Mutating a minibinder against a PIN domain protein

Our target is a PIN domain protein from Terriglobia.

Here is its sequence: MVTYIDTNTVIFLHGGRLDRISTKAQGQIDTSDLAISPMVLLEIQMLYEKGKIKYDANRILSDLNQQIGLSVCQISMTSVVNSALAMSWTRDPGDRLITANAHANNESPLITSDRNIQDHYQNTIW

And here is the minibinder we start from: SAFRVFVNNVKTLLAQGEQYVKDLLAARAKLFRAWLKEKDSEKSEDLKELIRFLSKQLKKAKAYVANTKARVAQLDKELAIYEAANGN

Here is the predicted structure of the unmutated complex.
Amino acid sequence: MVTYIDTNTVIFLHGGRLDRISTKAQGQIDTSDLAISPMVLLEIQMLYEKGKIKYDANRILSDLNQQIGLSVCQISMTSVVNSALAMSWTRDPGDRLITANAHANNESPLITSDRNIQDHYQNTIW
Amino acid sequence: SAFRVFVNNVKTLLAQGEQYVKDLLAARAKLFRAWLKEKDSEKSEDLKELIRFLSKQLKKAKAYVANTKARVAQLDKELAIYEAANGN
Repeated sequence: MVTYIDTNTVIFLHGGRLDRISTKAQGQIDTSDLAISPMVLLEIQMLYEKGKIKYDANRILSDLNQQIGLSVCQISMTSVVNSALAMSWTRDPGDRLITANAHANNESPLITSDRNIQDHYQNTIW
Repeated sequence: SAFRVFVNNVKTLLAQGEQYVKDLLAARAKLFRAWLKEKDSEKSEDLKELIRFLSKQLKKAKAYVANTKARVAQLDKELAIYEAANGN
């Protein structure tokens, strides 16, 4: 029911860059409740602090909450790390924990263009 | 008003950030205990990398919370001025 989205998808949605989001992912976005991991929130904030994007995390998430109901996941991080410990197919802790967040939420769909995640997480959408 | 909705959303994000700091501390403590018991060298290295990542996340989360607390204090002042000017 809830679909998890990655940092790039948040930025594209906020910037109106639907041309950068696949047709399949756009369909899932249009038919689902949407959420992000808190790790995505912090990545957005980091990108703002580096000058890579125009708006900070508070602005982006408030706008998308108002416009399309985007929420921040409240699952315990202990549940997320339990799922992550079984994910030996990647050594990237960020990719591992983002995928583990979706998995710990009843194997929820995850929208990402990352090919390694697509190859190893069954409920990836792109 | 749209301004009040924004201020309320930021307050919600602040509360969620404060909880996330607590969650990160709990998760790191759990991983540390698992690391102490782990005998397999590859699994031990995986645990160390996750602990290191959570420590970096914790630093970022605490900075975000501190900055957002300051922003909420400023937004509360601005909202009070806005509503006094527009509520009468």

Every structure and binding outcome we discuss is computed rather than measured.

In the first trial, F6H/Q19N/R71Q in the binder is predicted to favor binding. On helix 1, F6 rests against the target's R59 and S62, while the histidine replacing it hydrogen bonds to S62. On helix 2, R71Q trades a salt bridge with the target's D56 for hydrogen bonds to both D56 and N58. Position 19 has no lasting contact either way. Elsewhere, the binder's D23 settles against the target's S76 and M77, bonding to the M77 backbone, and the binder's D46 loses its salt bridge to the target's R91. Hydrogen bonding may suit these polar partners, though we cannot credit any one mutation. All three carry forward into our baseline, the best design so far.

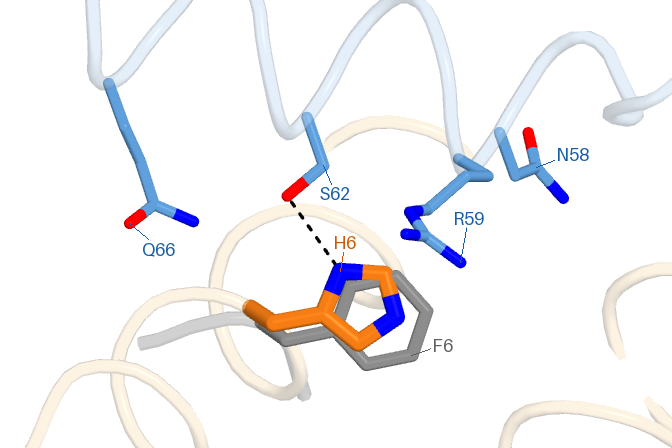
F6H is shown near the target's N58, R59, S62 and Q66, with the old side chain gray, the new one orange and target residues blue. These views use one predicted model apiece and draw its polar contacts as dashes; a bond that most other predictions lack is treated as absent in the text.

The L24D/L31A/F53L variant shows greatly reduced predicted binding. In the baseline, L24 touches the target's M77, L31 meets its V81, and F53 nestles among its M39, P93, G94 and L97. None of the replacements keeps a steady contact, and the binder sits differently. Shrinking two hydrophobic side chains and charging a third probably undermines the fit to this nonpolar surface, so we keep the baseline.

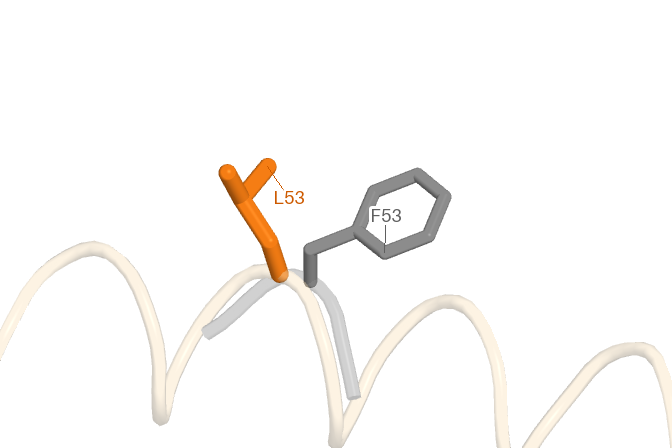
F53L is shown with the old binder laid onto the new pose and no target residue near enough to draw.

After D46E, we expect about the same affinity as the baseline. Both acids form a salt bridge with the target's R96, and the longer glutamate also reaches its R91. The binder's E49 gains a salt bridge to that same R91, while its Y20, L47 and Q57 lose some packing. These shifts may offset one another, and aspartate stays.

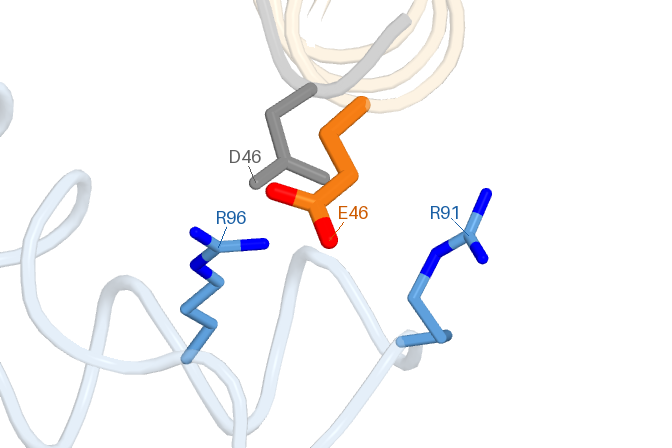
D46E is shown beside the target's R91 and R96.

The F53M variant is predicted to bind far less tightly than the baseline. Where phenylalanine fits against the target's M39, P93, G94 and L97, methionine leaves the binder without a reliable placement. This is a single mutation, so it tells us that being hydrophobic is not enough here. A flat, rigid ring probably covers the proline and glycine in a way a flexible chain cannot. We keep F53.

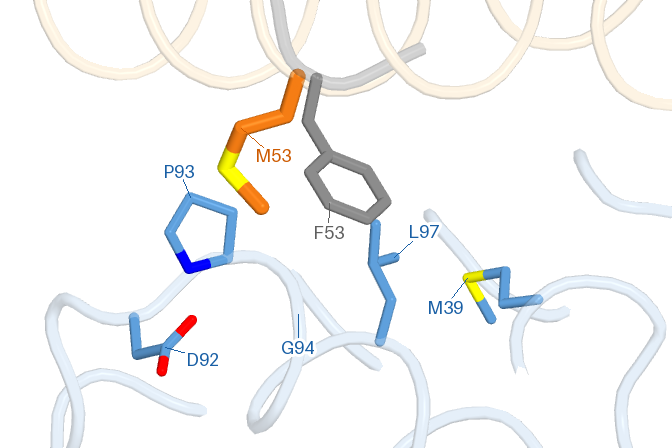
F53M is overlaid on the baseline pose, near the target's M39, P93, G94 and L97.

K30M, on the binder's first helix, favors binding in the prediction. Lysine lies against the target's T78 alone, whereas methionine spans T78, V81 and N82. The binder's L47 and L50 lose touch with the target's L85, but an uncharged side chain seems to suit this partly nonpolar stretch of helix well enough to compensate. K30M joins the baseline.

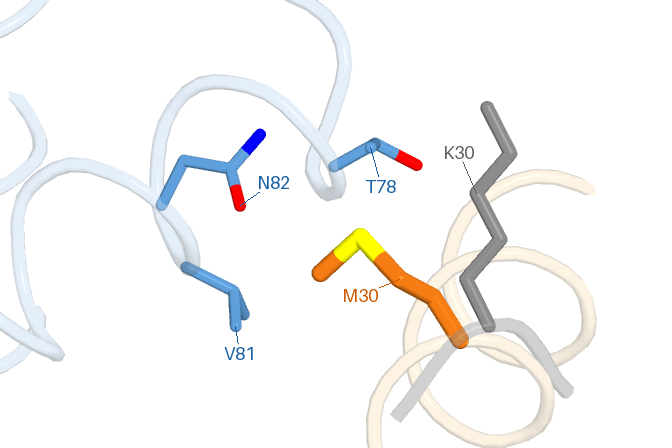
K30M is shown with the target's T78, V81 and N82.

The N9E/L13I/D23Y variant shows a large drop in computed binding. In the baseline, N9 hydrogen bonds to the target's S62 and N65, L13 leans on its N58 and L61, and D23 bonds to its M77 backbone. The variant cannot be placed with confidence, so we have no new contacts to read. Longer or bulkier residues may spoil those short polar links, but we cannot separate the three mutations, and we keep none.

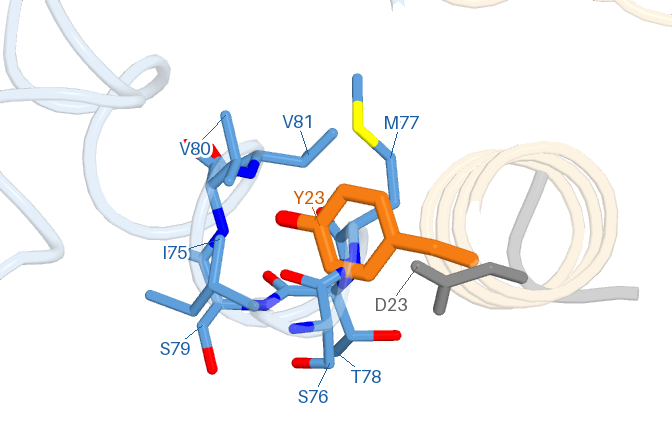
D23Y is overlaid on the baseline pose, beside the target's S76, M77 and T78.

After N9I/L50Y/Y64R, the binder is expected to lose a great deal of affinity. Isoleucine cannot make the side-chain hydrogen bonds of N9. Tyrosine adds bulk where L50 meets the target's P93, R96 and L97, and arginine brings charge where Y64 covers the target's L41 and L42 and bonds to its N58. Any of these could explain why no dependable complex emerges. The baseline stands.

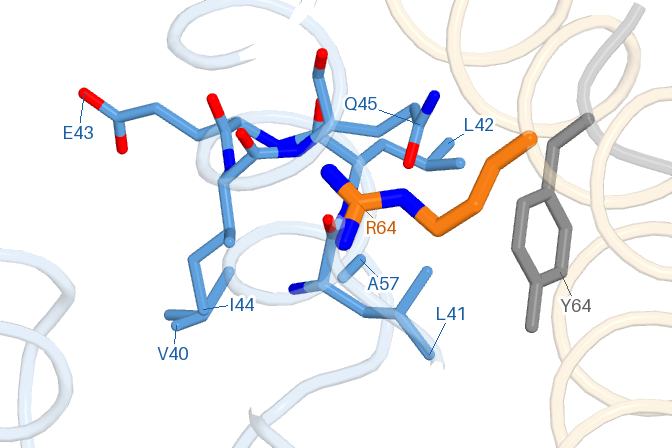
Y64R is overlaid on the baseline pose, near the target's L41, L42 and Q45.

The L24K variant should, by prediction, bind much less tightly than the baseline. L24 only grazes the target's M77, yet with lysine there the binder finds no convincing position. A likely reason is the cost of putting a charge beside a hydrophobic patch, which can matter even where direct contact is light. Leucine stays.

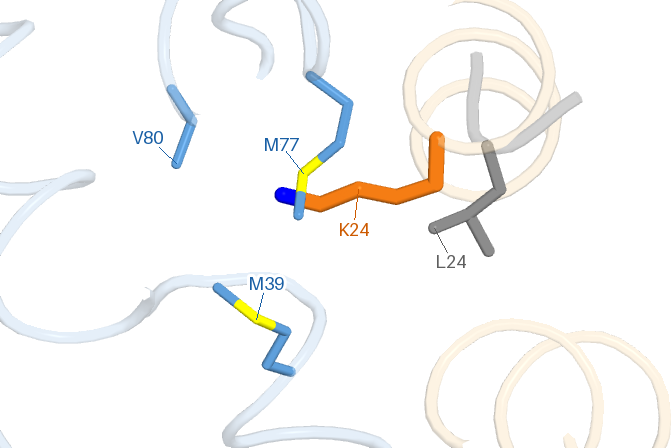
L24K is overlaid on the baseline pose, near the target's M39, M77 and V80.

K60Y, on the binder's second helix, has a neutral influence on predicted binding. Lysine just brushes the target's L42 and M46. Tyrosine makes firmer contact with M46, while the binder's H6 slips off the target's R59. The added packing brings no evident net benefit, so we leave it out.

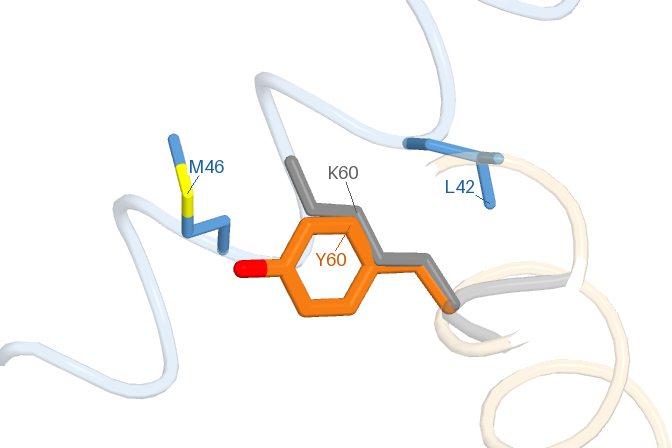
K60Y is shown with the target's L42 and M46.

The V5T variant shows essentially unchanged binding in the model. Valine and threonine have similar branched shapes, and both sit against the target's Q66. That contact appears indifferent to the added hydroxyl, and we keep valine.

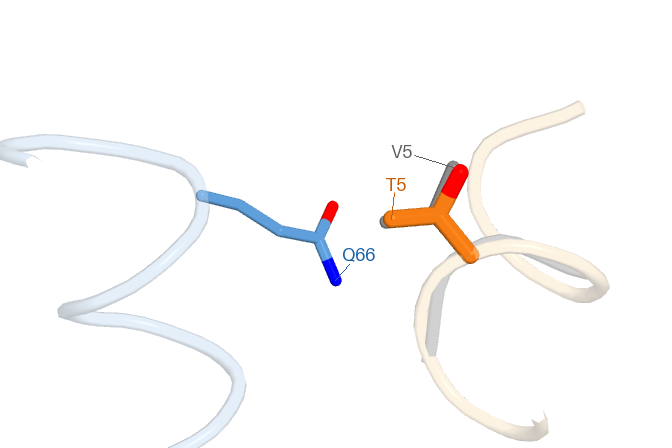
V5T is shown next to the target's Q66.

After W35R, the binder is predicted to gain affinity over the baseline. Neither tryptophan nor arginine at this helix 1 position makes lasting contact with the target, and elsewhere the binder's H6 loses its packing against the target's R59. The contacts do not explain this gain. We carry W35R forward.

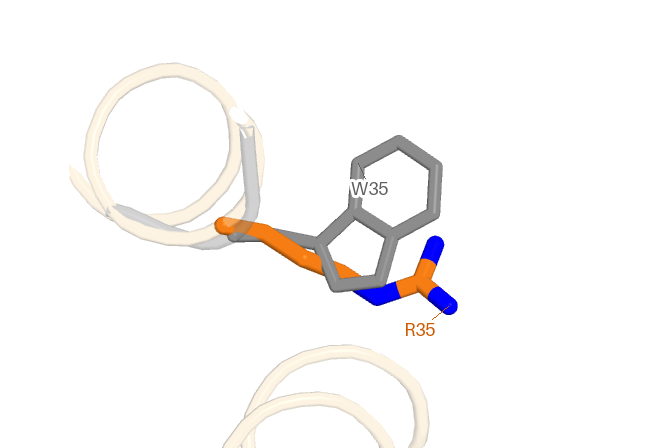
W35R is shown with no target residue close enough to draw.

The L50I/K60M/Y64K variant is expected to bind far more weakly than this new baseline. Position 50 extends from the target's L97 to its P93 and R96, and position 60 moves from skimming its L42 and M46 to meeting its Q45. Lysine at 64, however, gives up all of tyrosine's contacts with the target's L41, L42 and N58. The binder shifts, its E42 and D46 engaging the target's R91 while its V5 and H6 lose their partners. Charge at 64 is a plausible culprit, as in the variant containing Y64R, but neither trial isolates it. We discard all three mutations.

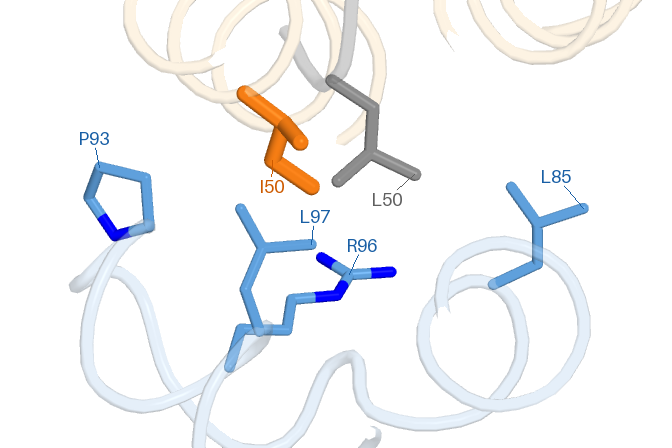
L50I is shown among the target's L85, P93, R96 and L97.

L24V/D46N/Q71R strongly disfavors binding in the prediction. Valine loses the light touch on the target's M77. Asparagine, being neutral, forfeits the salt bridge to the target's R96 and only skims R91 and R96. Arginine at 71 restores the original salt bridge to the target's D56 but drops the bond to N58, and the binder's V5 and H6 again lose their contacts. The damage may be shared among these sites, and the baseline is unchanged.

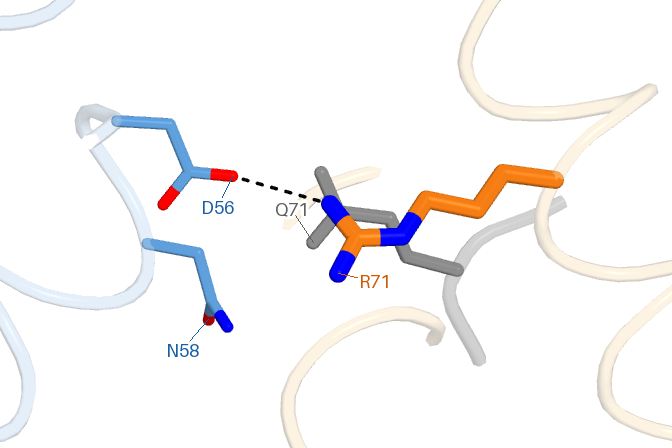
Q71R is shown with the target's D56 and N58.

The Y20H/E49L/Y64L variant shows about the same predicted binding as the baseline. Histidine at 20 keeps the target's P38 but lets go of L42, and position 49 swaps a faint contact with the target's P93 for one with R91. Leucine at 64 holds the target's L41 and adds Q45, losing L42 and N58. Meanwhile the binder's Q57 and A61 take up the target's L42, though its L50 and F53 shed some packing. In this combination, then, the tyrosine hydrogen bond is dispensable, perhaps because the target's leucines remain covered. We carry none of these forward.

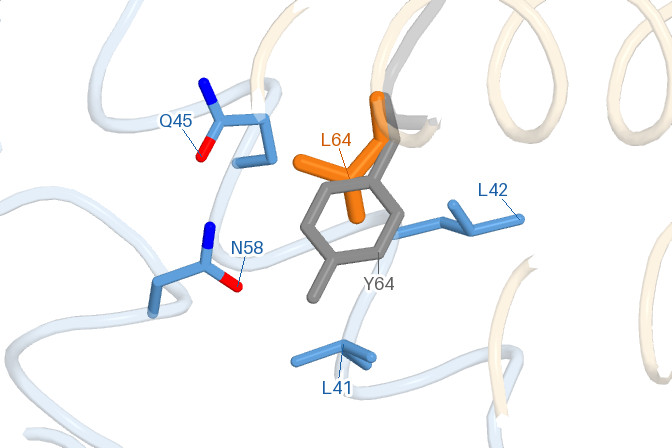
Y64L is shown with the target's L41, L42, Q45 and N58.

After Q57E, computed affinity is on a par with the baseline. Glutamine lies against the target's M39, and glutamate keeps that contact while adding L42. Their similar shape seems to count for more than the charge, and glutamine stays.

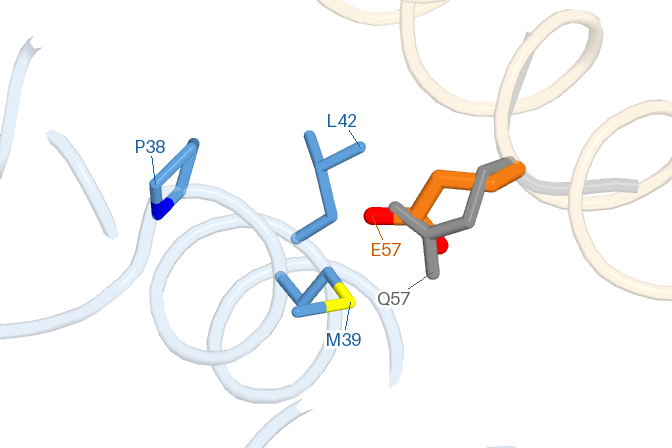
Q57E is shown near the target's P38, M39 and L42.

The L54F variant is predicted to bind about as well as the baseline. Leucine scarcely reaches the target's M77, V81 and L97, and phenylalanine presses against them all. But the binder's M30, L50 and Q57 each lose some packing, so the larger ring may simply redistribute contact. We retain leucine.

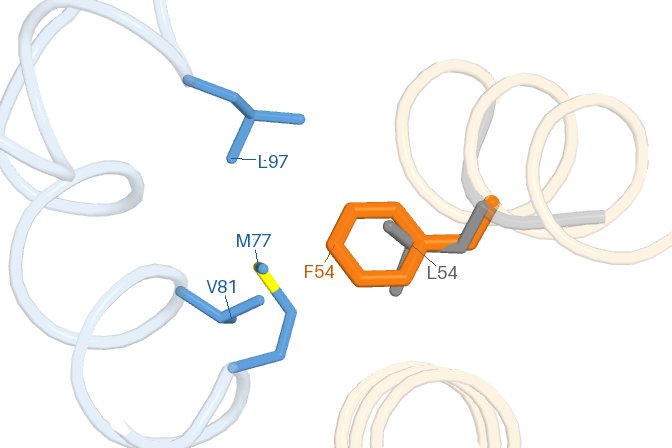
L54F is shown with the target's M77, V81 and L97.

L13M/F32K/D40S has a neutral effect on modelled binding. Methionine meets the target's N58 and L61 just as leucine does, while binder positions 32, in helix 1, and 40, in the loop, have no steady contact before or after. The interface looks much the same, and we stay with the baseline.

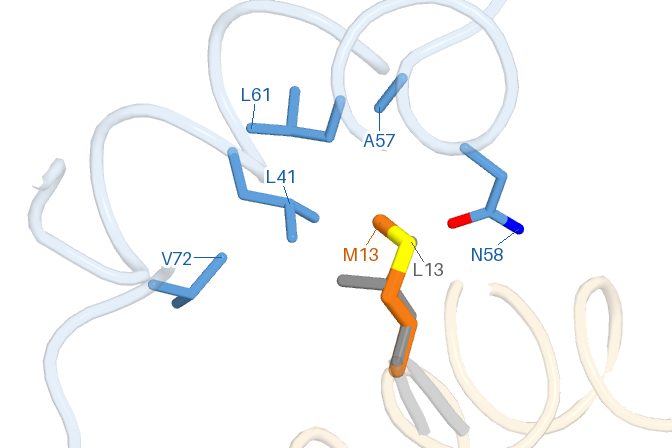
L13M is shown near the target's L41, N58, L61 and V72.

The L50M variant shows little change in predicted binding. Either side chain rests on the target's L97, and the binder's L47 regains contact with the target's L85. Position 50 apparently accepts a flexible hydrophobic residue of similar size, but with no clear gain we keep leucine.

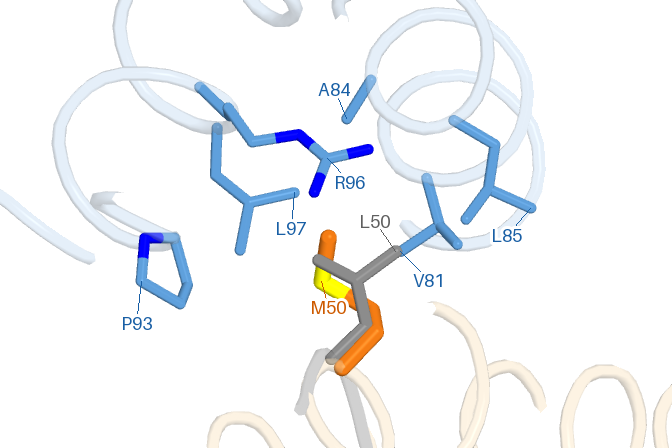
L50M is shown near the target's L85, P93, R96 and L97.

After Q71W, we expect a large loss of affinity relative to the baseline. Glutamine hydrogen bonds to the target's D56 and N58, whereas tryptophan makes no stable contact. The binder's H6 also loses packing on the target's S62, and the binder's N9 loses its bond to the target's N65. A bulky ring seems poorly matched to this polar site, so glutamine stays.

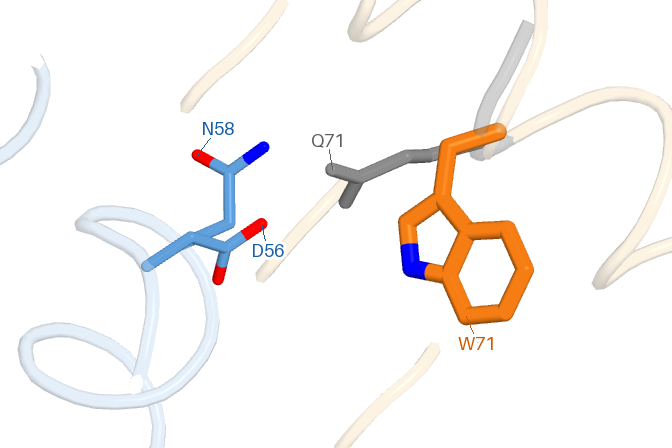
Q71W is shown beside the target's D56 and N58.

That leaves F6H/Q19N/K30M/W35R/R71Q as our best design overall. It is predicted to bind far better than the starting design, and its interface is modelled with confidence.

Here is its sequence: SAFRVHVNNVKTLLAQGENYVKDLLAARAMLFRARLKEKDSEKSEDLKELIRFLSKQLKKAKAYVANTKAQVAQLDKELAIYEAANGN

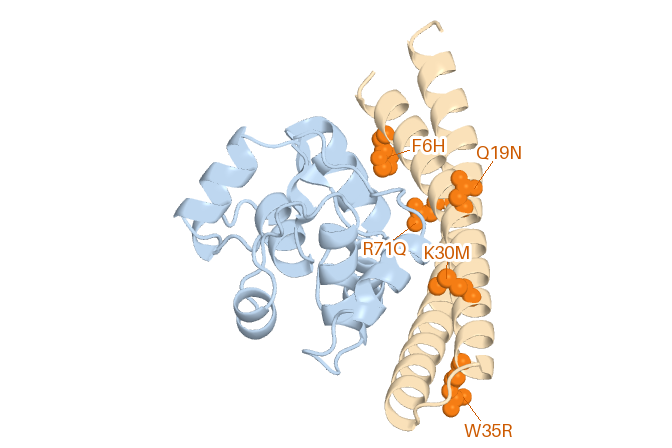
The final complex is shown with the target pale blue, the binder pale orange and the side chains that differ from the start as orange spheres.

So what does this target want from a binder? The predictions favor a hydrophobic center, with the binder's aromatic F53 over the target's M39, P93, G94 and L97, and the binder's M30 and L31 along the target helix bearing V81. They favor leucine at binder position 24, leucine or methionine at 50, and an uncharged residue at 64 that covers the target's L41, whether tyrosine or, in the combination tried, leucine.

Around that center, the favored design uses polar side chains: H6 and N9 for the target's S62, D23 for its M77 backbone, an acid at 46 for its R96, and Q71 for its D56 and N58. Arginine at binder position 35 is favored too, for reasons the contacts do not reveal, while positions 5, 54, 57 and 60 tolerate the single mutations tried. The predictions argue against giving up the ring at 53, putting a charge at 24 or, less certainly, a positive charge at 64, and placing a bulky aromatic at 71.